Engineer: A glutamate on a helix of our target, the DUF7344 domain-containing protein from Halogranum, sits where the binding loops of a nanobody converge.

The target sequence is: MNSAFQTGHGDDASDLTRDDISADALDTMFDVLSADRRRHTLQYLVETDATVPLSKLAAAVATAEAGESSASTDAQQQVAIDLHHRHLPKLADEGLISYDVDANLTTVTETGRKFDTVRTSLLENML

The starting nanobody is: QVQLQESGGGLVQPGGSLRLSCAASGTDLSSGAHGWYRQAPGKERELVASINFLGFTDYAESVEGRFTISRDNVKNTLYLQMNSLKPEDTAMYYCRDNRSNSWGQGTQVTVSS

Analyst: That is target Glu94, numbering each chain sequentially rather than by an antibody scheme. Every statement about binding here comes from a computed assessment of a modelled structure, with nothing measured. Each step mutates the best binder so far, the parent.

Engineer: Take F53Y. Phe53, in CDR2, rests against target Ala25, Thr28, Met29, Glu94 and Phe115.

Analyst: The variant is predicted to bind far more weakly, with no reliable pose. The added hydroxyl may fit poorly in this largely nonpolar patch.

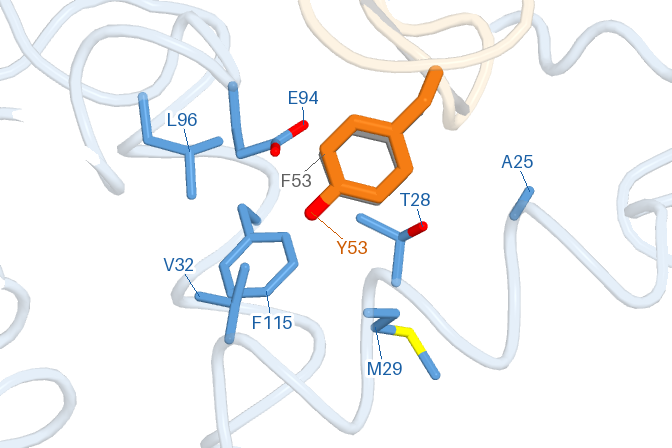
F53Y near target Thr28, Met29 and Phe115, with the old side chain gray, the new one orange and target residues blue. These views use one predicted model apiece and draw its polar contacts as dashes; only those that persist from model to model count as bonds in the text.

Engineer: What about F56L with N101D? Phe56 touches target Leu16, Thr111, Lys114, Phe115 and Val118, while Asn101 in CDR3 has no lasting contact.

Analyst: This pair is predicted to bind more tightly and becomes the parent. Leu56 keeps target Leu16, Thr111 and Lys114. The pose shifts, and binder Ala33 and Asn52 gain hydrogen bonds to the target backbone at Asp93 and Glu94, respectively. A smaller side chain may let the loops settle, but neither mutation can be credited alone.

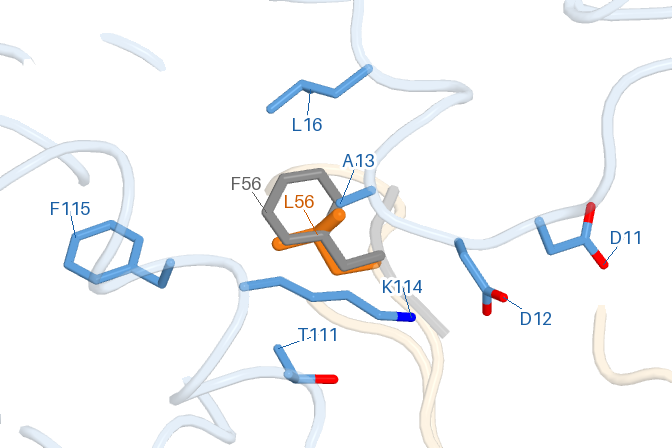
F56L near target Leu16, Thr111 and Lys114.

Engineer: And S31G with L56I? Ser31 in CDR1 has no consistent partner, and Leu56 meets target Leu16, Thr111 and Lys114.

Analyst: Together they give a design predicted to bind much more weakly. Its placement is uncertain, so either glycine's flexibility or isoleucine's branching near the backbone could be responsible.

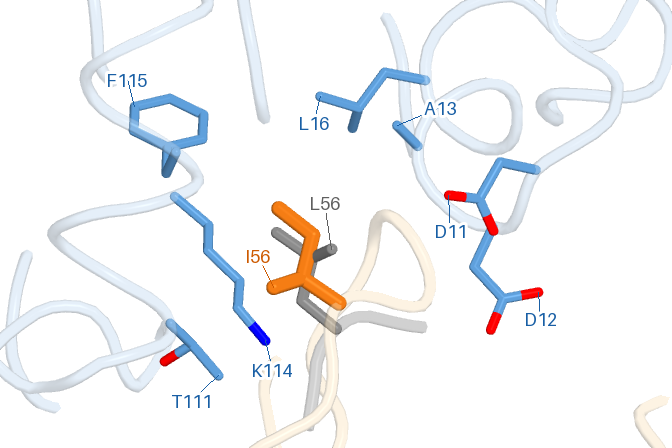
L56I near target Leu16, Thr111 and Lys114.

Engineer: Arg99 in CDR3 lies against target Asp93 and forms a salt bridge with Glu94. What does R99Y do?

Analyst: With tyrosine, the nanobody is predicted to bind far more weakly, and no convincing pose emerges. A neutral ring presumably cannot replace a positive charge beside these acids.

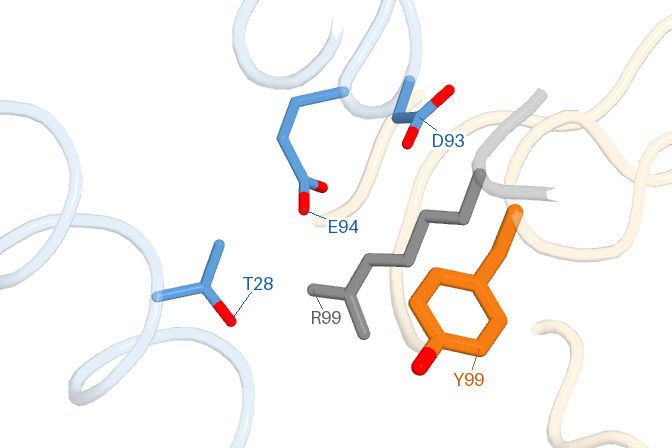
R99Y near target Asp93 and Glu94.

Engineer: How about A33Y? Ala33 in CDR1 touches target Glu94 and shares a backbone hydrogen bond with Asp93.

Analyst: It is predicted to bind much more weakly. There is no dependable pose to inspect, but so close an approach probably leaves little room for a ring.

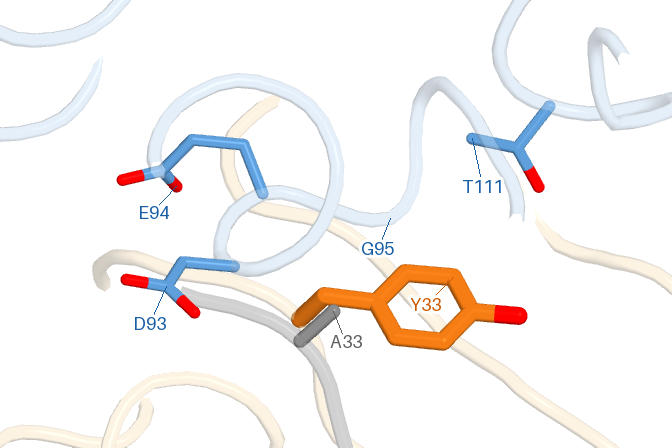
A33Y near target Asp93, Glu94 and Gly95.

Engineer: Suppose A33Y, at that same contact, comes with D101N, reverting a residue with no regular partner.

Analyst: Again the design is predicted to bind far more weakly, without a clear pose. The reversion does not rescue the tyrosine.

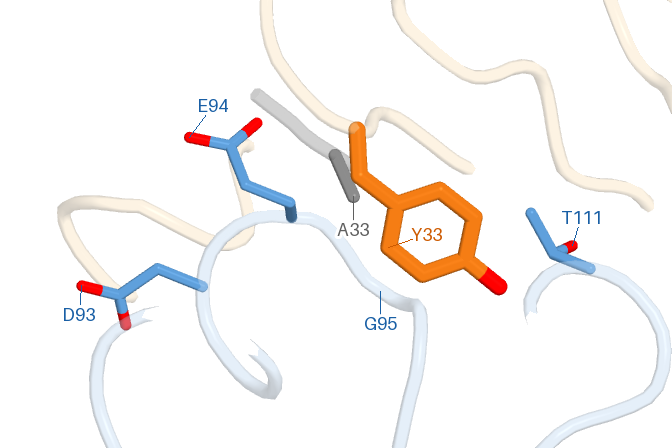
A33Y beside target Asp93, Glu94 and Thr111.

Engineer: Next come L56V and D58K in CDR2. Leu56 contacts target Leu16, Thr111 and Lys114, and Asp58 lies against target Glu110.

Analyst: The combination is predicted to bind much more weakly and cannot be placed reliably. Lysine might seem suited to a neighbouring glutamate, but its effect cannot be separated from valine's shorter reach.

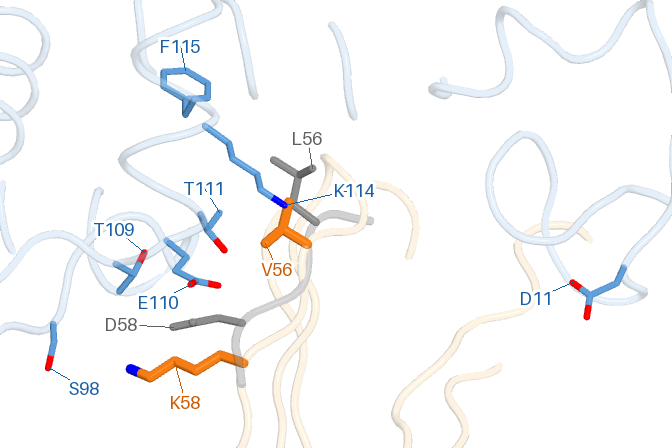
L56V and D58K near target Glu110, Thr111 and Lys114.

Engineer: What of D58N with R99K? Asp58 meets target Glu110, and Arg99 engages target Asp93 and Glu94.

Analyst: Although both mutations are conservative, the variant is predicted to bind far more weakly, with its pose unresolved. Lysine keeps the charge, so arginine's shape may matter, or the fault may lie with D58N.

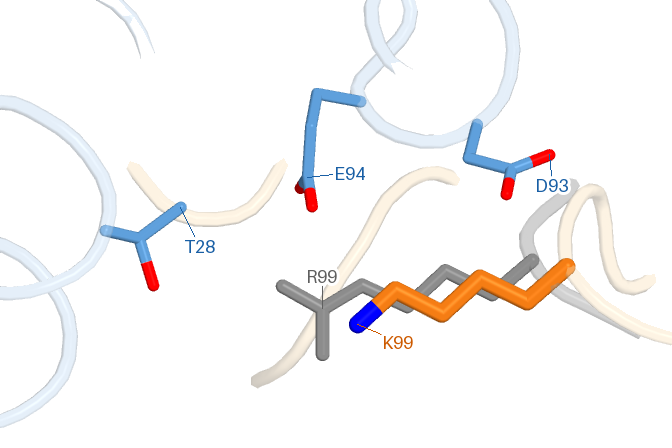
R99K near target Thr28, Asp93 and Glu94.

Engineer: Consider N52I in CDR2. Asn52 touches target Thr111 and hydrogen-bonds to the backbone of Glu94.

Analyst: Isoleucine gives a new parent, predicted to bind more tightly. Ile52 gives up the hydrogen bond and nestles against target Gly95 and Thr111. As the pose shifts, binder Phe53 reaches target Leu96, and binder Leu56 trades target Thr111 for Phe115. Nonpolar packing seems to outweigh the costs: binder Ala33 loses its backbone bond, and binder Asp28 approaches the like-charged target Asp24.

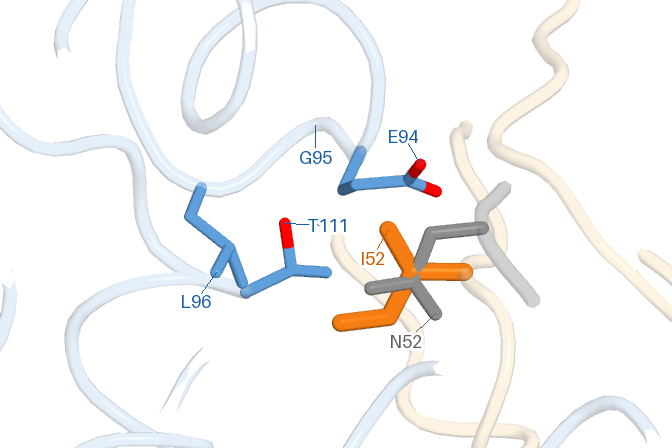
N52I near target Glu94, Gly95 and Thr111.

Engineer: And D28E with G55P? Asp28 in CDR1 sits near target Asp24, while Gly55 in CDR2 makes no persistent contact.

Analyst: This step yields a design predicted to bind much more weakly, with no trustworthy pose. Proline may distort the CDR2 turn, though the longer acid could also contribute.

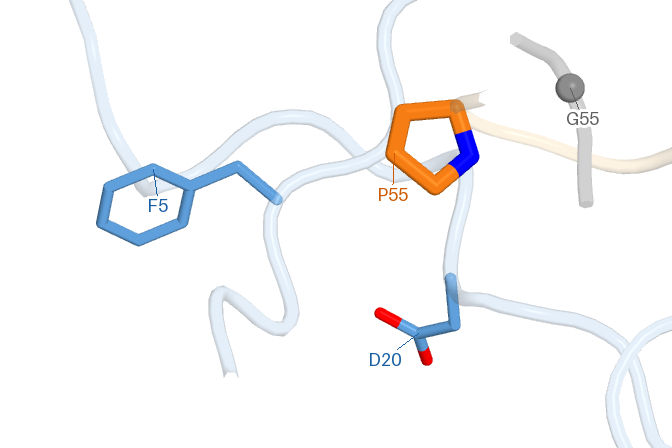
G55P with target Phe5 and Asp20.

Engineer: What if G55P accompanies F53L instead? Phe53 now touches target Ala25, Thr28, Met29, Glu94, Leu96 and Phe115.

Analyst: That too is predicted to bind far more weakly, and its placement is doubtful. Leucine may underfill the ring's space, but proline could equally be responsible.

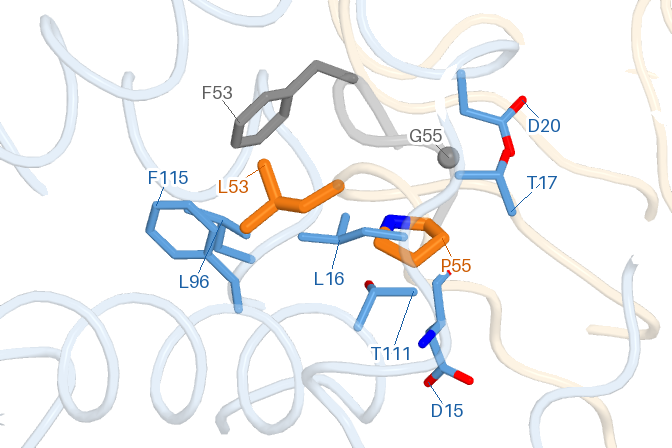
F53L and G55P laid onto the parent's pose, with target Leu16, Leu96 and Phe115.

Engineer: How does R99H fare, replacing the arginine at target Asp93 and Glu94?

Analyst: The histidine variant is predicted to bind more weakly. It hydrogen-bonds to target Asp93 but loses the salt bridge, probably because it is shorter and mostly uncharged.

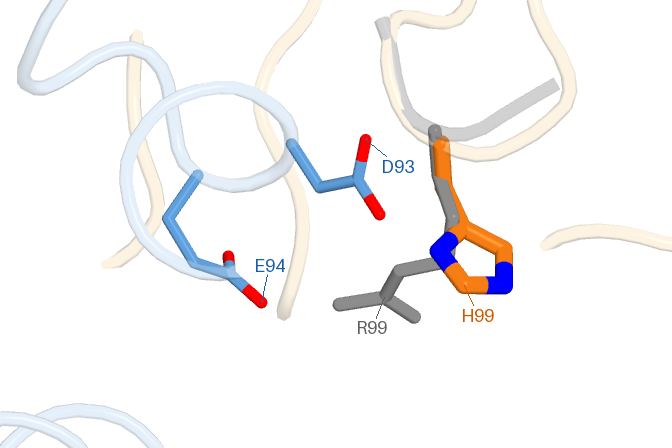
R99H near target Asp93 and Glu94.

Engineer: In the current parent, Ser31 rests against target Asp24. What happens with S31D?

Analyst: It is predicted to bind more tightly and is carried forward. Asp31 still touches target Asp24, the pose shifts, and both Asp31 and binder Arg99 gain hydrogen bonds to target Thr28. These plausibly outweigh the repulsion from target Asp24 and Glu94 nearby.

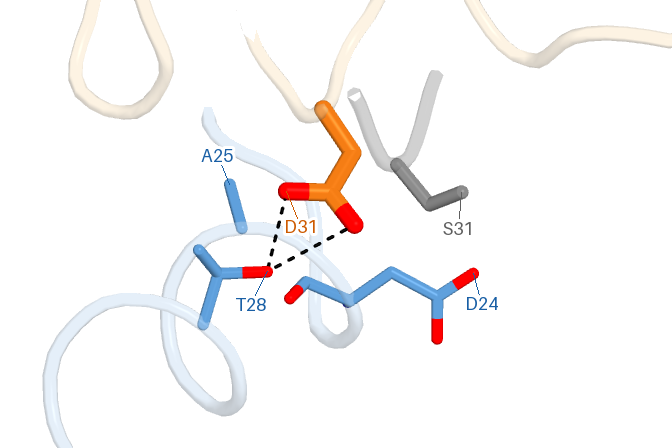
S31D near target Asp24, Ala25 and Thr28.

Engineer: Then D31G, removing the side chain that meets target Asp24 and Thr28?

Analyst: With glycine, the design is predicted to bind more weakly. Gly31 only grazes the target. Hydrogen bonds also disappear from binder Ser30 to target Ser22 and from binder Asn98 to the backbone of target Ala92, suggesting that aspartate helps position the loops.

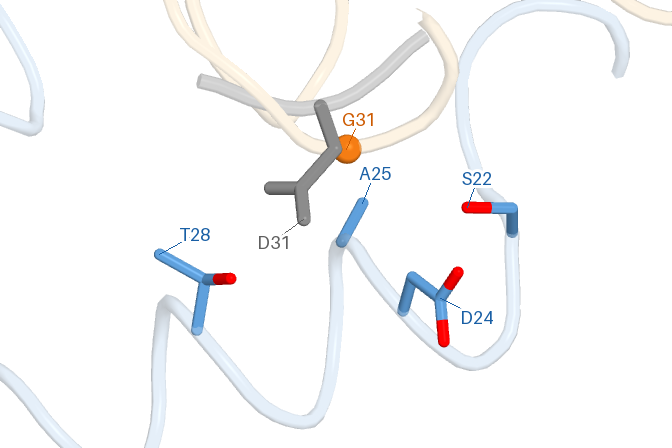
D31G near target Ser22, Asp24 and Thr28.

Engineer: And D31R, reversing the charge at those same contacts?

Analyst: Arginine there is predicted to bind more weakly than the parent. It forms a salt bridge with target Asp24, but the pose moves. Neither it nor binder Arg99 hydrogen-bonds to target Thr28, and binder Ser30 loses target Ser22. That network appears to be worth more than the charge pair.

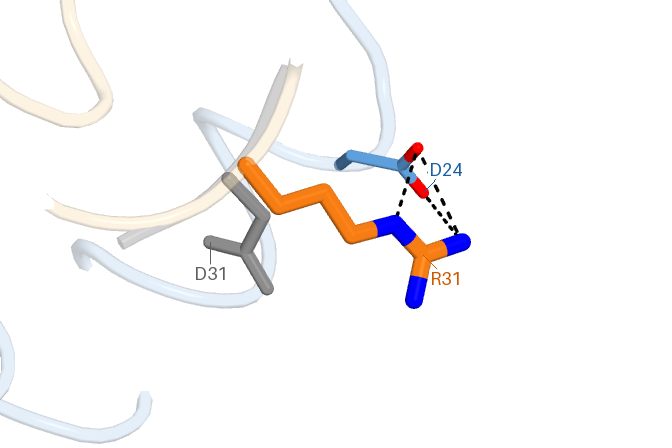
D31R near target Asp24, with the parent laid onto the new pose.

Engineer: What about R99V? Arg99 now links to target Thr28 as well as Asp93 and Glu94.

Analyst: The valine variant is predicted to bind far more weakly and finds no credible pose. A short nonpolar side chain presumably supplies neither the reach nor the polar bonds.

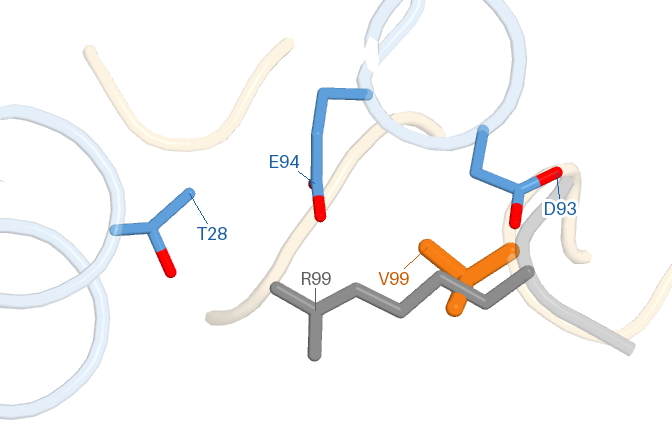
R99V laid onto the parent's pose, near target Thr28, Asp93 and Glu94.

Engineer: Which design comes out best overall?

Analyst: The one carrying S31D, N52I, F56L and N101D. It is predicted to bind far more tightly than the starting nanobody, with moderate confidence in the modelled interface.

Its sequence is: QVQLQESGGGLVQPGGSLRLSCAASGTDLSDGAHGWYRQAPGKERELVASIIFLGLTDYAESVEGRFTISRDNVKNTLYLQMNSLKPEDTAMYYCRDNRSDSWGQGTQVTVSS

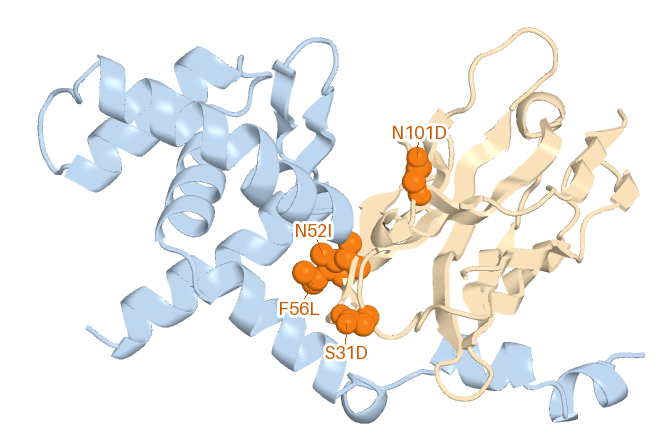
The whole final complex, with the target pale blue, the binder pale orange and side chains that differ from the start as orange spheres.

Engineer: So what does this target want from a binder?

Analyst: The predictions favor a nonpolar CDR2 face: Ile52 against target Gly95 and Thr111, and Phe53, Leu54 and Leu56 gathered around target Phe115. Beside it they favor a precise polar network, with binder Arg99 bridging to target Glu94, and both Arg99 and Asp31 hydrogen-bonding to target Thr28. Binder position 33 does better small, as alanine.

They disfavor tyrosine at binder positions 33 and 53, glycine or arginine in place of Asp31, and replacing Arg99. Proline at 55, isoleucine or valine at 56, and changes to Asp58 are suspect, but appear only in paired mutations. On this acidic surface, the predictions favor a well-placed hydrogen-bond network over simply adding positive charge.